Scientist: The target is an EthD domain-containing protein from Actinomycetes: MSEPNSAKPGVFLVRAEVRDDLRDDFDHWYETDHLPLVIKTLGATSGRRYWSVTNPGVHFAEYEFDDLDSLVEVVGSPRLQPLLDEFDSRWPDGVVRTREILEAAGAGR

The starting antibody Fv, numbered sequentially along each chain, is: VH: QVQLQESGPGLVAPSQSLSITCTVSGFSLTDYDVNWVRQPPGKGLEWLGMIDTEGGAAYNSALKSRLSISKDNSKSQVFLKMNSLHTDDTARYYCARLVKRAYDYWGQGTTLTVSS VL: DIVLTQSPASLSASVGETVTITCRASGNVNKYLAWYQQKQGKSPQLLVYSATSLADGVPSRFSGSGSGTQYSLKINSLQPEDFGSYYCQHSIQIPPTFGGGTKLEIK

Modelled complex:
Amino acid sequence: MSEPNSAKPGVFLVRAEVRDDLRDDFDHWYETDHLPLVIKTLGATSGRRYWSVTNPGVHFAEYEFDDLDSLVEVVGSPRLQPLLDEFDSRWPDGVVRTREILEAAGAGR
Amino acid sequence: QVQLQESGPGLVAPSQSLSITCTVSGFSLTDYDVNWVRQPPGKGLEWLGMIDTEGGAAYNSALKSRLSISKDNSKSQVFLKMNSLHTDDTARYYCARLVKRAYDYWGQGTTLTVSS
Amino acid sequence: DIVLTQSPASLSASVGETVTITCRASGNVNKYLAWYQQKQGKSPQLLVYSATSLADGVPSRFSGSGSGTQYSLKINSLQPEDFGSYYCQHSIQIPPTFGGGTKLEIK
Repeated sequence: MSEPNSAKPGVFLVRAEVRDDLRDDFDHWYETDHLPLVIKTLGATSGRRYWSVTNPGVHFAEYEFDDLDSLVEVVGSPRLQPLLDEFDSRWPDGVVRTREILEAAGAGR
Repeated sequence: QVQLQESGPGLVAPSQSLSITCTVSGFSLTDYDVNWVRQPPGKGLEWLGMIDTEGGAAYNSALKSRLSISKDNSKSQVFLKMNSLHTDDTARYYCARLVKRAYDYWGQGTTLTVSS
Repeated sequence: DIVLTQSPASLSASVGETVTITCRASGNVNKYLAWYQQKQGKSPQLLVYSATSLADGVPSRFSGSGSGTQYSLKINSLQPEDFGSYYCQHSIQIPPTFGGGTKLEIK
């Protein structure tokens, strides 16, 4: 039986609103500890981070996967929960986040 | 001949604890995830949680503080424990094997009645 | 959490008729959707996975379709053994959730 959507790349996108007094610590921790841990734990092919210019204090992380099925498998599994727990333990307040599962729709130059 | 079979206590008083065992055959728990689903009498299906091949567990957030899922690979058994039972926990409890993001085999289910 | 709304909640039909059951998701489930049949007093049985793929042993009179937030299960030429309840279920993320069910009864 054939697999639906298994050939389309997937992106796990995490948006965080970070309180001003936490920003420097969050930035350092995300770069040195969290981004590598998420890539390794979820098996992402890459990860990228952004600070929003127009909305100060908003941080984005995007994790790329070879296909949507691989992404759905890990976010639909227990593997994600320890990462969420570690995040919440490190940042018990002052950070609010949302998550998105994205399917590649196209790319430009 | 994939099979799953649940066994549990049947009748339990409120505030007590539940332990249900899912015994599997025809496949290894190191190869397939197992999920727990319940169905109150005359009602629909509710996901309770799961355990993956590596022993990691995830839970229905509304029940998380009361649930524990574990397994013994060598005995081909998955365990569901639930504390602080309410009458609303009266239901038929199923274990099911996950393949291709769906449940291809289900146990027959075991009925739990929570009554004082 | 993604909520699945099935329609209709109940349906009466005669042997030989064709019926369609729908499942609407509160968010995009992107074909990570399954259909189950549950006969009275029995365990659910998988009919369709990945929105359109028939599980092994399921008769070809069953078919699944849909994308995004809208999905359907079609049963051509109903047989006596097809009467029972039907549930959709998404698996795009934790928690997987089920639709409320559709009871298919003999007319």

Colleague: The structures and binding changes are computed, reflecting a model's view of each variant's interface rather than measurements.

Scientist: What happens with heavy-chain Asp52Trp in CDR-H2 plus light-chain Tyr32His in CDR-L1?

Colleague: Computed binding goes down sharply. In the starting design, our baseline, heavy-chain Asp52 rests against target Pro78, while light-chain Tyr32 lies against target Leu68, Asp69 and Val72 and hydrogen-bonds to Asp69. The variant cannot be placed reliably, so its contacts are unknown.

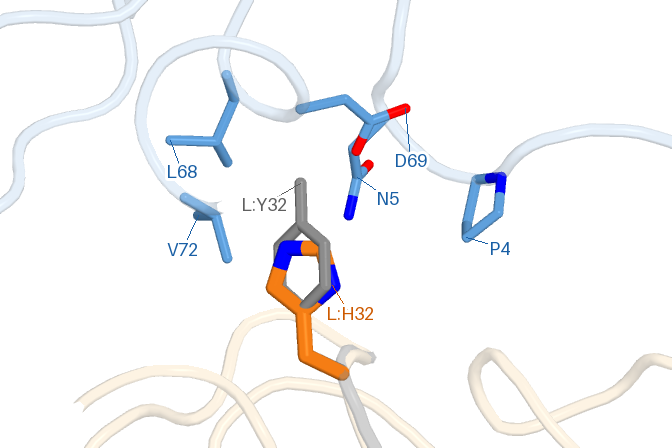
Light-chain Tyr32His overlaid on the earlier pose near target Leu68, Asp69 and Val72, with the old side chain gray, the new one orange and target residues blue. Dashes in these pictures mark polar contacts in a single prediction; some don't hold up in repeat predictions, and the text doesn't count them.

Scientist: And heavy-chain Asp52Tyr with light-chain Tyr32Trp?

Colleague: That is also a far poorer predicted binder, again without a trustworthy pose. Both side chains grow, so crowding is plausible, but neither mutation can be singled out.

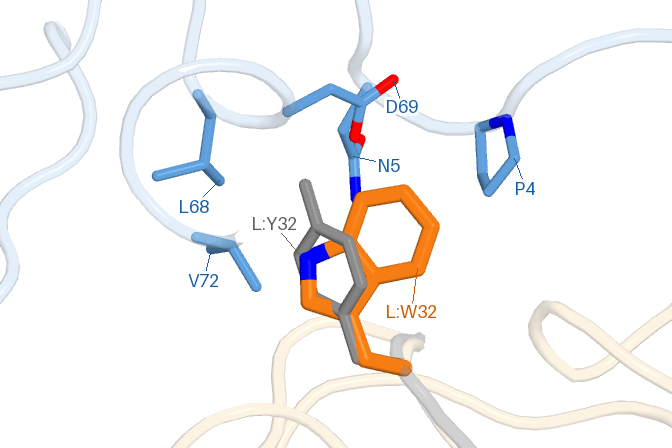
Light-chain Tyr32Trp overlaid on the earlier pose near target Leu68, Asp69 and Val72.

Scientist: What about light-chain Asn30Lys, in CDR-L1?

Colleague: Computed binding goes up, and this becomes the baseline. Lysine keeps asparagine's contact with target Leu68 and adds a salt bridge to Glu103 on a target strand. Its reach and positive charge probably explain the gain.

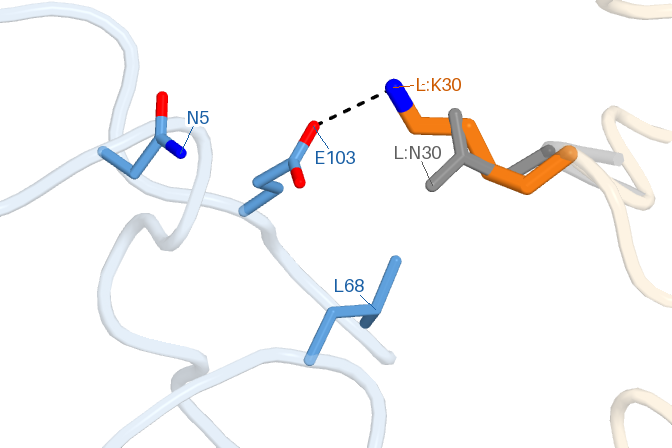
Light-chain Asn30Lys with target Asn5, Leu68 and Glu103.

Scientist: How does light-chain Ile94Val in CDR-L3 fare?

Colleague: It is predicted to be damaging. Isoleucine touches target Gly76 and Ser77. The smaller valine keeps Gly76 and gains a backbone-to-backbone hydrogen bond with target Val75, which apparently does not repay the reduced packing.

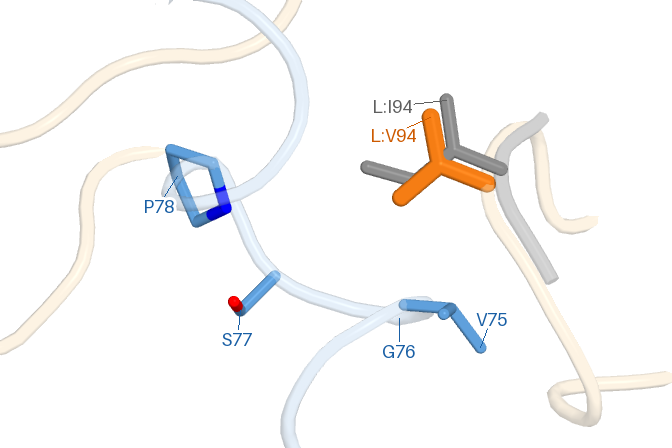
Light-chain Ile94Val with target Val75, Gly76, Ser77 and Pro78.

Scientist: Suppose we combine heavy-chain Ala58Leu in CDR-H2 with light-chain Leu33Phe in CDR-L1?

Colleague: That gives a better predicted binder, and both mutations carry forward. Where alanine meets only target Pro78, leucine spreads across Gly76, Ser77, Pro78 and Gln81. Heavy-chain Tyr59 and Lys64 also engage target Gln81, and light-chain Ile94 shifts from target Gly76 and Ser77 to Leu80. Light-chain position 33 has no consistent target contact before or after. The broader leucine packing seems the likelier cause, though an indirect effect of the phenylalanine remains possible.

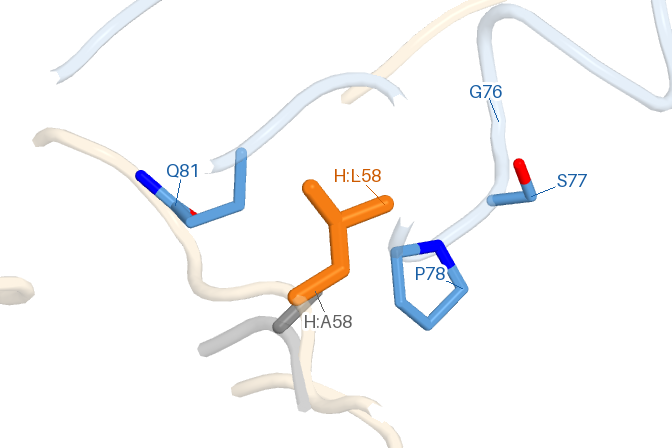
Heavy-chain Ala58Leu with target Gly76, Ser77, Pro78 and Gln81.

Scientist: What do heavy-chain Gly56Met in CDR-H2 and Arg101Met in CDR-H3 do?

Colleague: They make the antibody less likely to bind, by the model. Arginine lies against target Val72 and forms a salt bridge with Glu73; its neutral replacement only grazes Val72. At heavy-chain 56, methionine settles against target Pro78 and Pro82, where glycine hardly reaches, but this seems insufficient compensation.

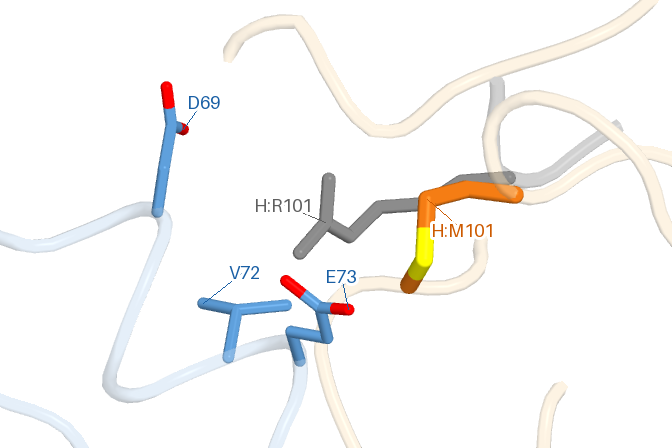
Heavy-chain Arg101Met with target Asp69, Val72 and Glu73.

Scientist: And heavy-chain Asp52Gln with light-chain Lys30Tyr?

Colleague: The pair is predicted to be severely damaging. No dependable pose emerges. Tyrosine cannot reproduce lysine's salt bridge to target Glu103, and glutamine may fit less well than aspartate beside target Pro78, but both explanations are inferences.

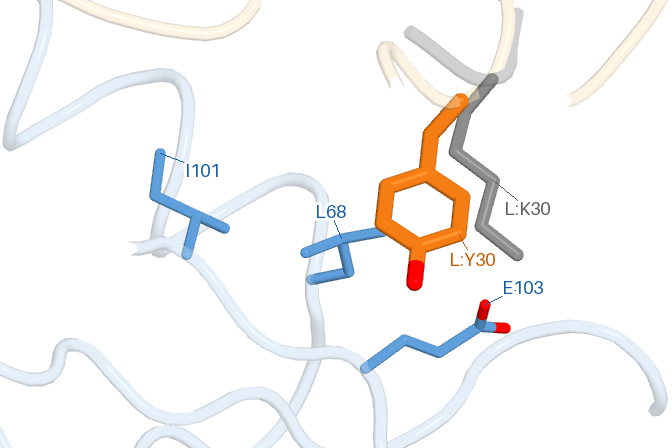
Light-chain Lys30Tyr with target Leu68, Ile101 and Glu103.

Scientist: How about heavy-chain Tyr59Gly in CDR-H2 with light-chain Lys30Arg?

Colleague: Computed binding goes down. Arginine preserves the contacts with target Leu68 and Glu103. Glycine keeps the backbone hydrogen bond to target Gln81 but loses tyrosine's packing there, and heavy-chain Leu58 lets go of target Gly76. Those losses may outweigh a new salt bridge between heavy-chain Lys64 and target Asp88, although arginine could share the blame.

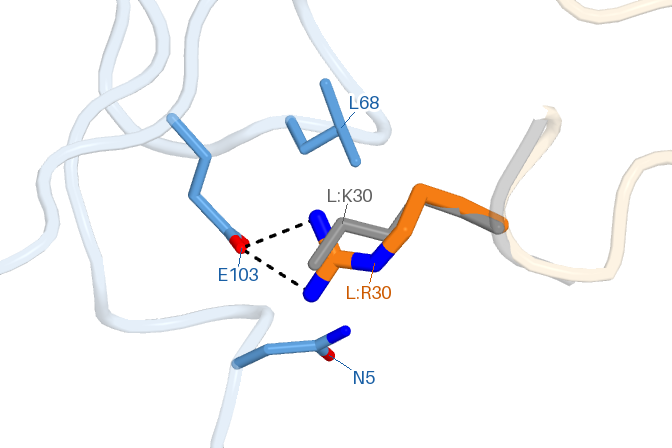
Light-chain Lys30Arg with target Asn5, Leu68 and Glu103.

Scientist: What does light-chain Ser91Ala in CDR-L3 do?

Colleague: It is predicted to be tolerated, with essentially no change. Either residue merely brushes target Val72, suggesting that the hydroxyl contributes little. The baseline keeps serine.

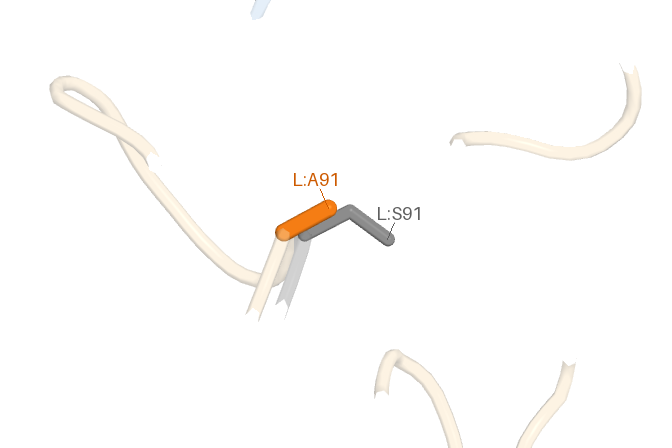
Light-chain Ser91Ala, with no target residue near enough to draw.

Scientist: And heavy-chain Ala102Ser in CDR-H3 with light-chain Gln93Met in CDR-L3?

Colleague: Together they are predicted to be advantageous, and both join the baseline. Glutamine scarcely reaches target Ile101, whereas methionine lies against both Arg99 and Ile101 on the strand. A flexible, nonpolar side chain plausibly suits isoleucine and arginine's hydrocarbon stem. Heavy-chain position 102 makes no lasting target contact either way, so its share is unclear.

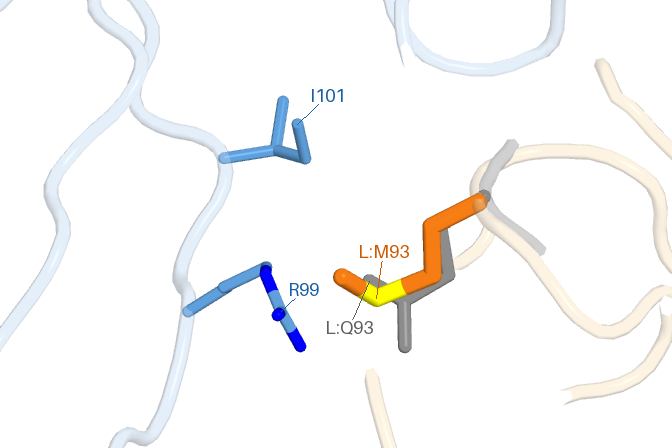
Light-chain Gln93Met with target Arg99 and Ile101.

Scientist: What follows from heavy-chain Tyr59Thr with light-chain Ser91Gly?

Colleague: A poorer predicted binder. Threonine retains the backbone hydrogen bond to target Gln81 without tyrosine's packing, while glycine, like serine, only skims target Val72. Heavy-chain Leu58 loses target Gly76, and heavy-chain Lys64 loses a salt bridge to target Asp85. New contacts with target Gly76 from heavy-chain Arg101 and light-chain Ile94 apparently fall short of compensating.

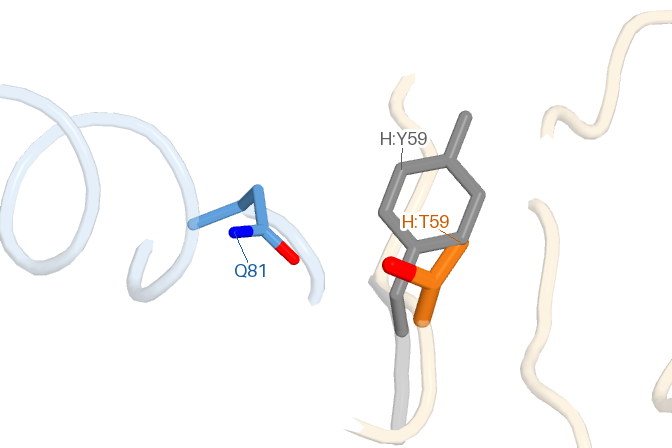
Heavy-chain Tyr59Thr with target Gln81.

Scientist: How does heavy-chain Arg101Tyr with light-chain Ile94Met compare?

Colleague: By the model, it is less likely to bind. Tyrosine still meets target Val72 and hydrogen-bonds to the Asp69 backbone, but gives up the Glu73 salt bridge. Methionine contacts target Gly76 instead of Leu80. The lost charge pair, the lost hydrophobic contact or both could be responsible.

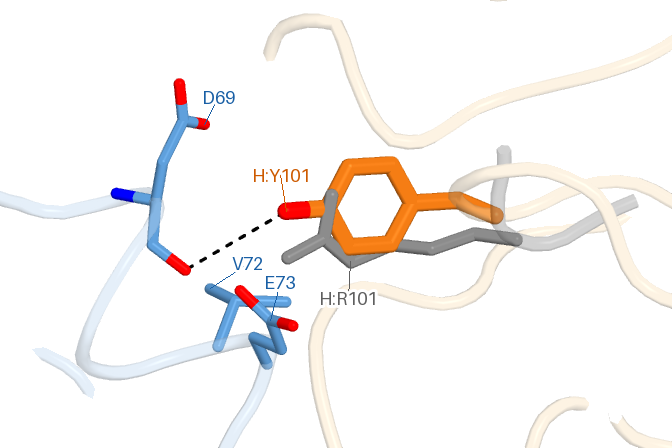
Heavy-chain Arg101Tyr with target Asp69, Val72 and Glu73.

Scientist: What about heavy-chain Ala57Arg in CDR-H2 with light-chain Tyr32Leu?

Colleague: Computed binding goes down. Arginine, like alanine, makes only glancing contact with target Pro78 and Gln81. Leucine loses tyrosine's hydrogen bond to target Asp69 and its packing against Leu68 and Val72, just brushing Ser2 and Val72. Heavy-chain Arg101 also loses target Val72, and light-chain Lys30 loses target Leu68, hinting that the ring helps organize this patch.

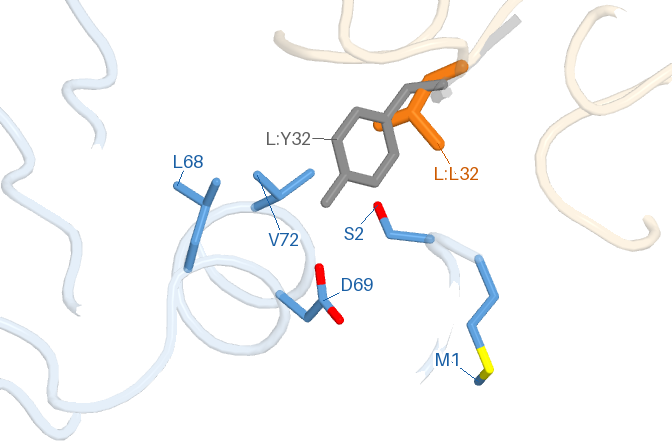
Light-chain Tyr32Leu with target Ser2, Leu68, Asp69 and Val72.

Scientist: And heavy-chain Asp52Glu alone?

Colleague: That mutation is predicted to be damaging. Both residues rest against target Pro78, so the contacts do not explain it. Since the charge is unchanged, the site may prefer a shorter side chain.

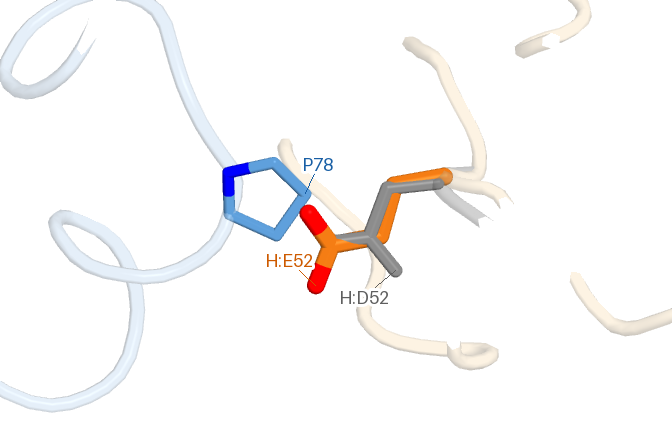
Heavy-chain Asp52Glu with target Pro78.

Scientist: What happens with heavy-chain Ala57Leu plus light-chain Ile92Arg in CDR-L3?

Colleague: The variant is far less likely to bind, by the model. Its placement is too uncertain to read contacts. Both original residues touch the target only lightly, the isoleucine at target Val72 and Ile101. A charge beside those nonpolar residues could be costly, but its effect is not isolated.

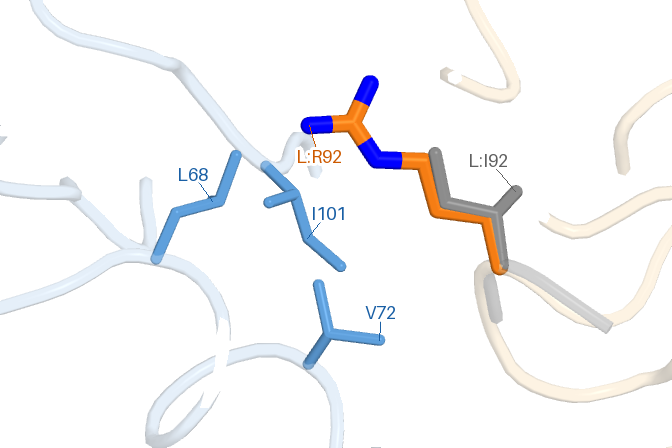
Light-chain Ile92Arg with target Leu68, Val72 and Ile101.

Scientist: And heavy-chain Ala57Gly with heavy-chain Tyr59Leu?

Colleague: This is a poorer predicted binder. Glycine stays at the fringe of target Pro78 and Gln81. Leucine keeps the backbone hydrogen bond to Gln81 but loses the packing, while heavy-chain Lys64 gains a salt bridge to target Asp88. Every replacement of this tyrosine sheds that packing, which suggests the ring matters, though each comes with another mutation.

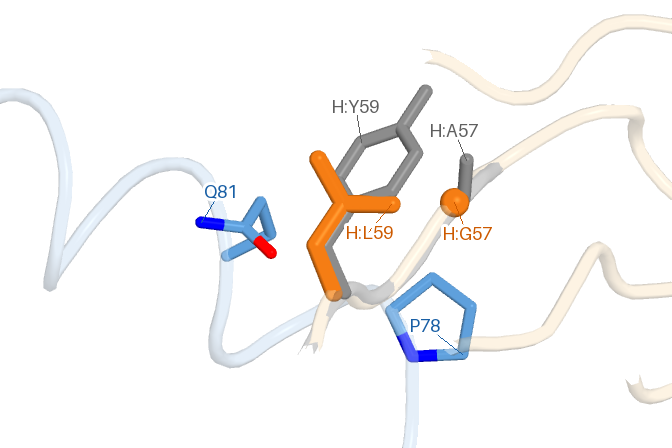
Heavy-chain Tyr59Leu and Ala57Gly with target Pro78 and Gln81.

Scientist: Which design comes out best overall?

Colleague: The one carrying heavy-chain Ala58Leu and Ala102Ser with light-chain Asn30Lys, Leu33Phe and Gln93Met. It is a far better predicted binder than the start, with a confidently modelled interface. Its sequence is: VH: QVQLQESGPGLVAPSQSLSITCTVSGFSLTDYDVNWVRQPPGKGLEWLGMIDTEGGALYNSALKSRLSISKDNSKSQVFLKMNSLHTDDTARYYCARLVKRSYDYWGQGTTLTVSS VL: DIVLTQSPASLSASVGETVTITCRASGNVKKYFAWYQQKQGKSPQLLVYSATSLADGVPSRFSGSGSGTQYSLKINSLQPEDFGSYYCQHSIMIPPTFGGGTKLEIK

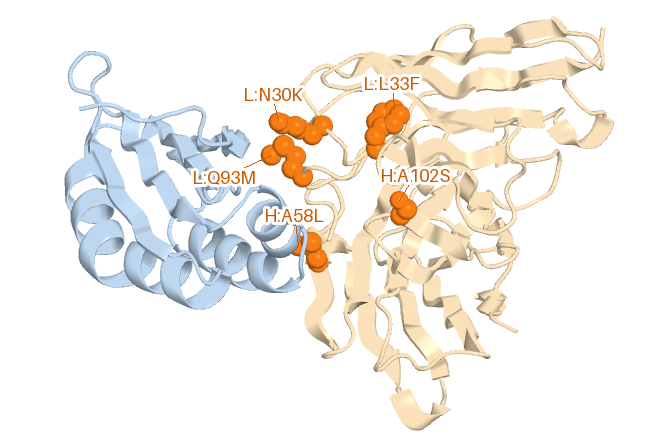
The whole final complex, with the target pale blue, the binder pale orange and side chains that differ from the start as orange spheres.

Scientist: So what does this target want from a binder?

Colleague: The predictions favor positive charges facing its acidic residues: light-chain Lys30 and Lys31 at target Glu103 and Asp69, and heavy-chain Arg101 and framework Lys64 at target Glu73 and Asp85. Of these, only light-chain Lys30 has its benefit isolated.

They also favor substantial nonpolar side chains: heavy-chain Leu58 around target Pro78, which heavy-chain Met50 also touches, light-chain Met93 on target Arg99 and Ile101, and light-chain Ile94 on target Leu80. Tyrosine appears to suit light-chain 32, where it combines packing with a hydrogen bond to target Asp69, and heavy-chain 59, against target Gln81.

They argue against enlarging heavy-chain Asp52 or shortening light-chain Ile94. More tentatively, because the evidence comes from paired mutations, they discourage replacing either tyrosine, removing the charge at light-chain 30 or heavy-chain 101, and putting arginine at light-chain 92. A new contact often fails to raise computed binding when an existing one is lost.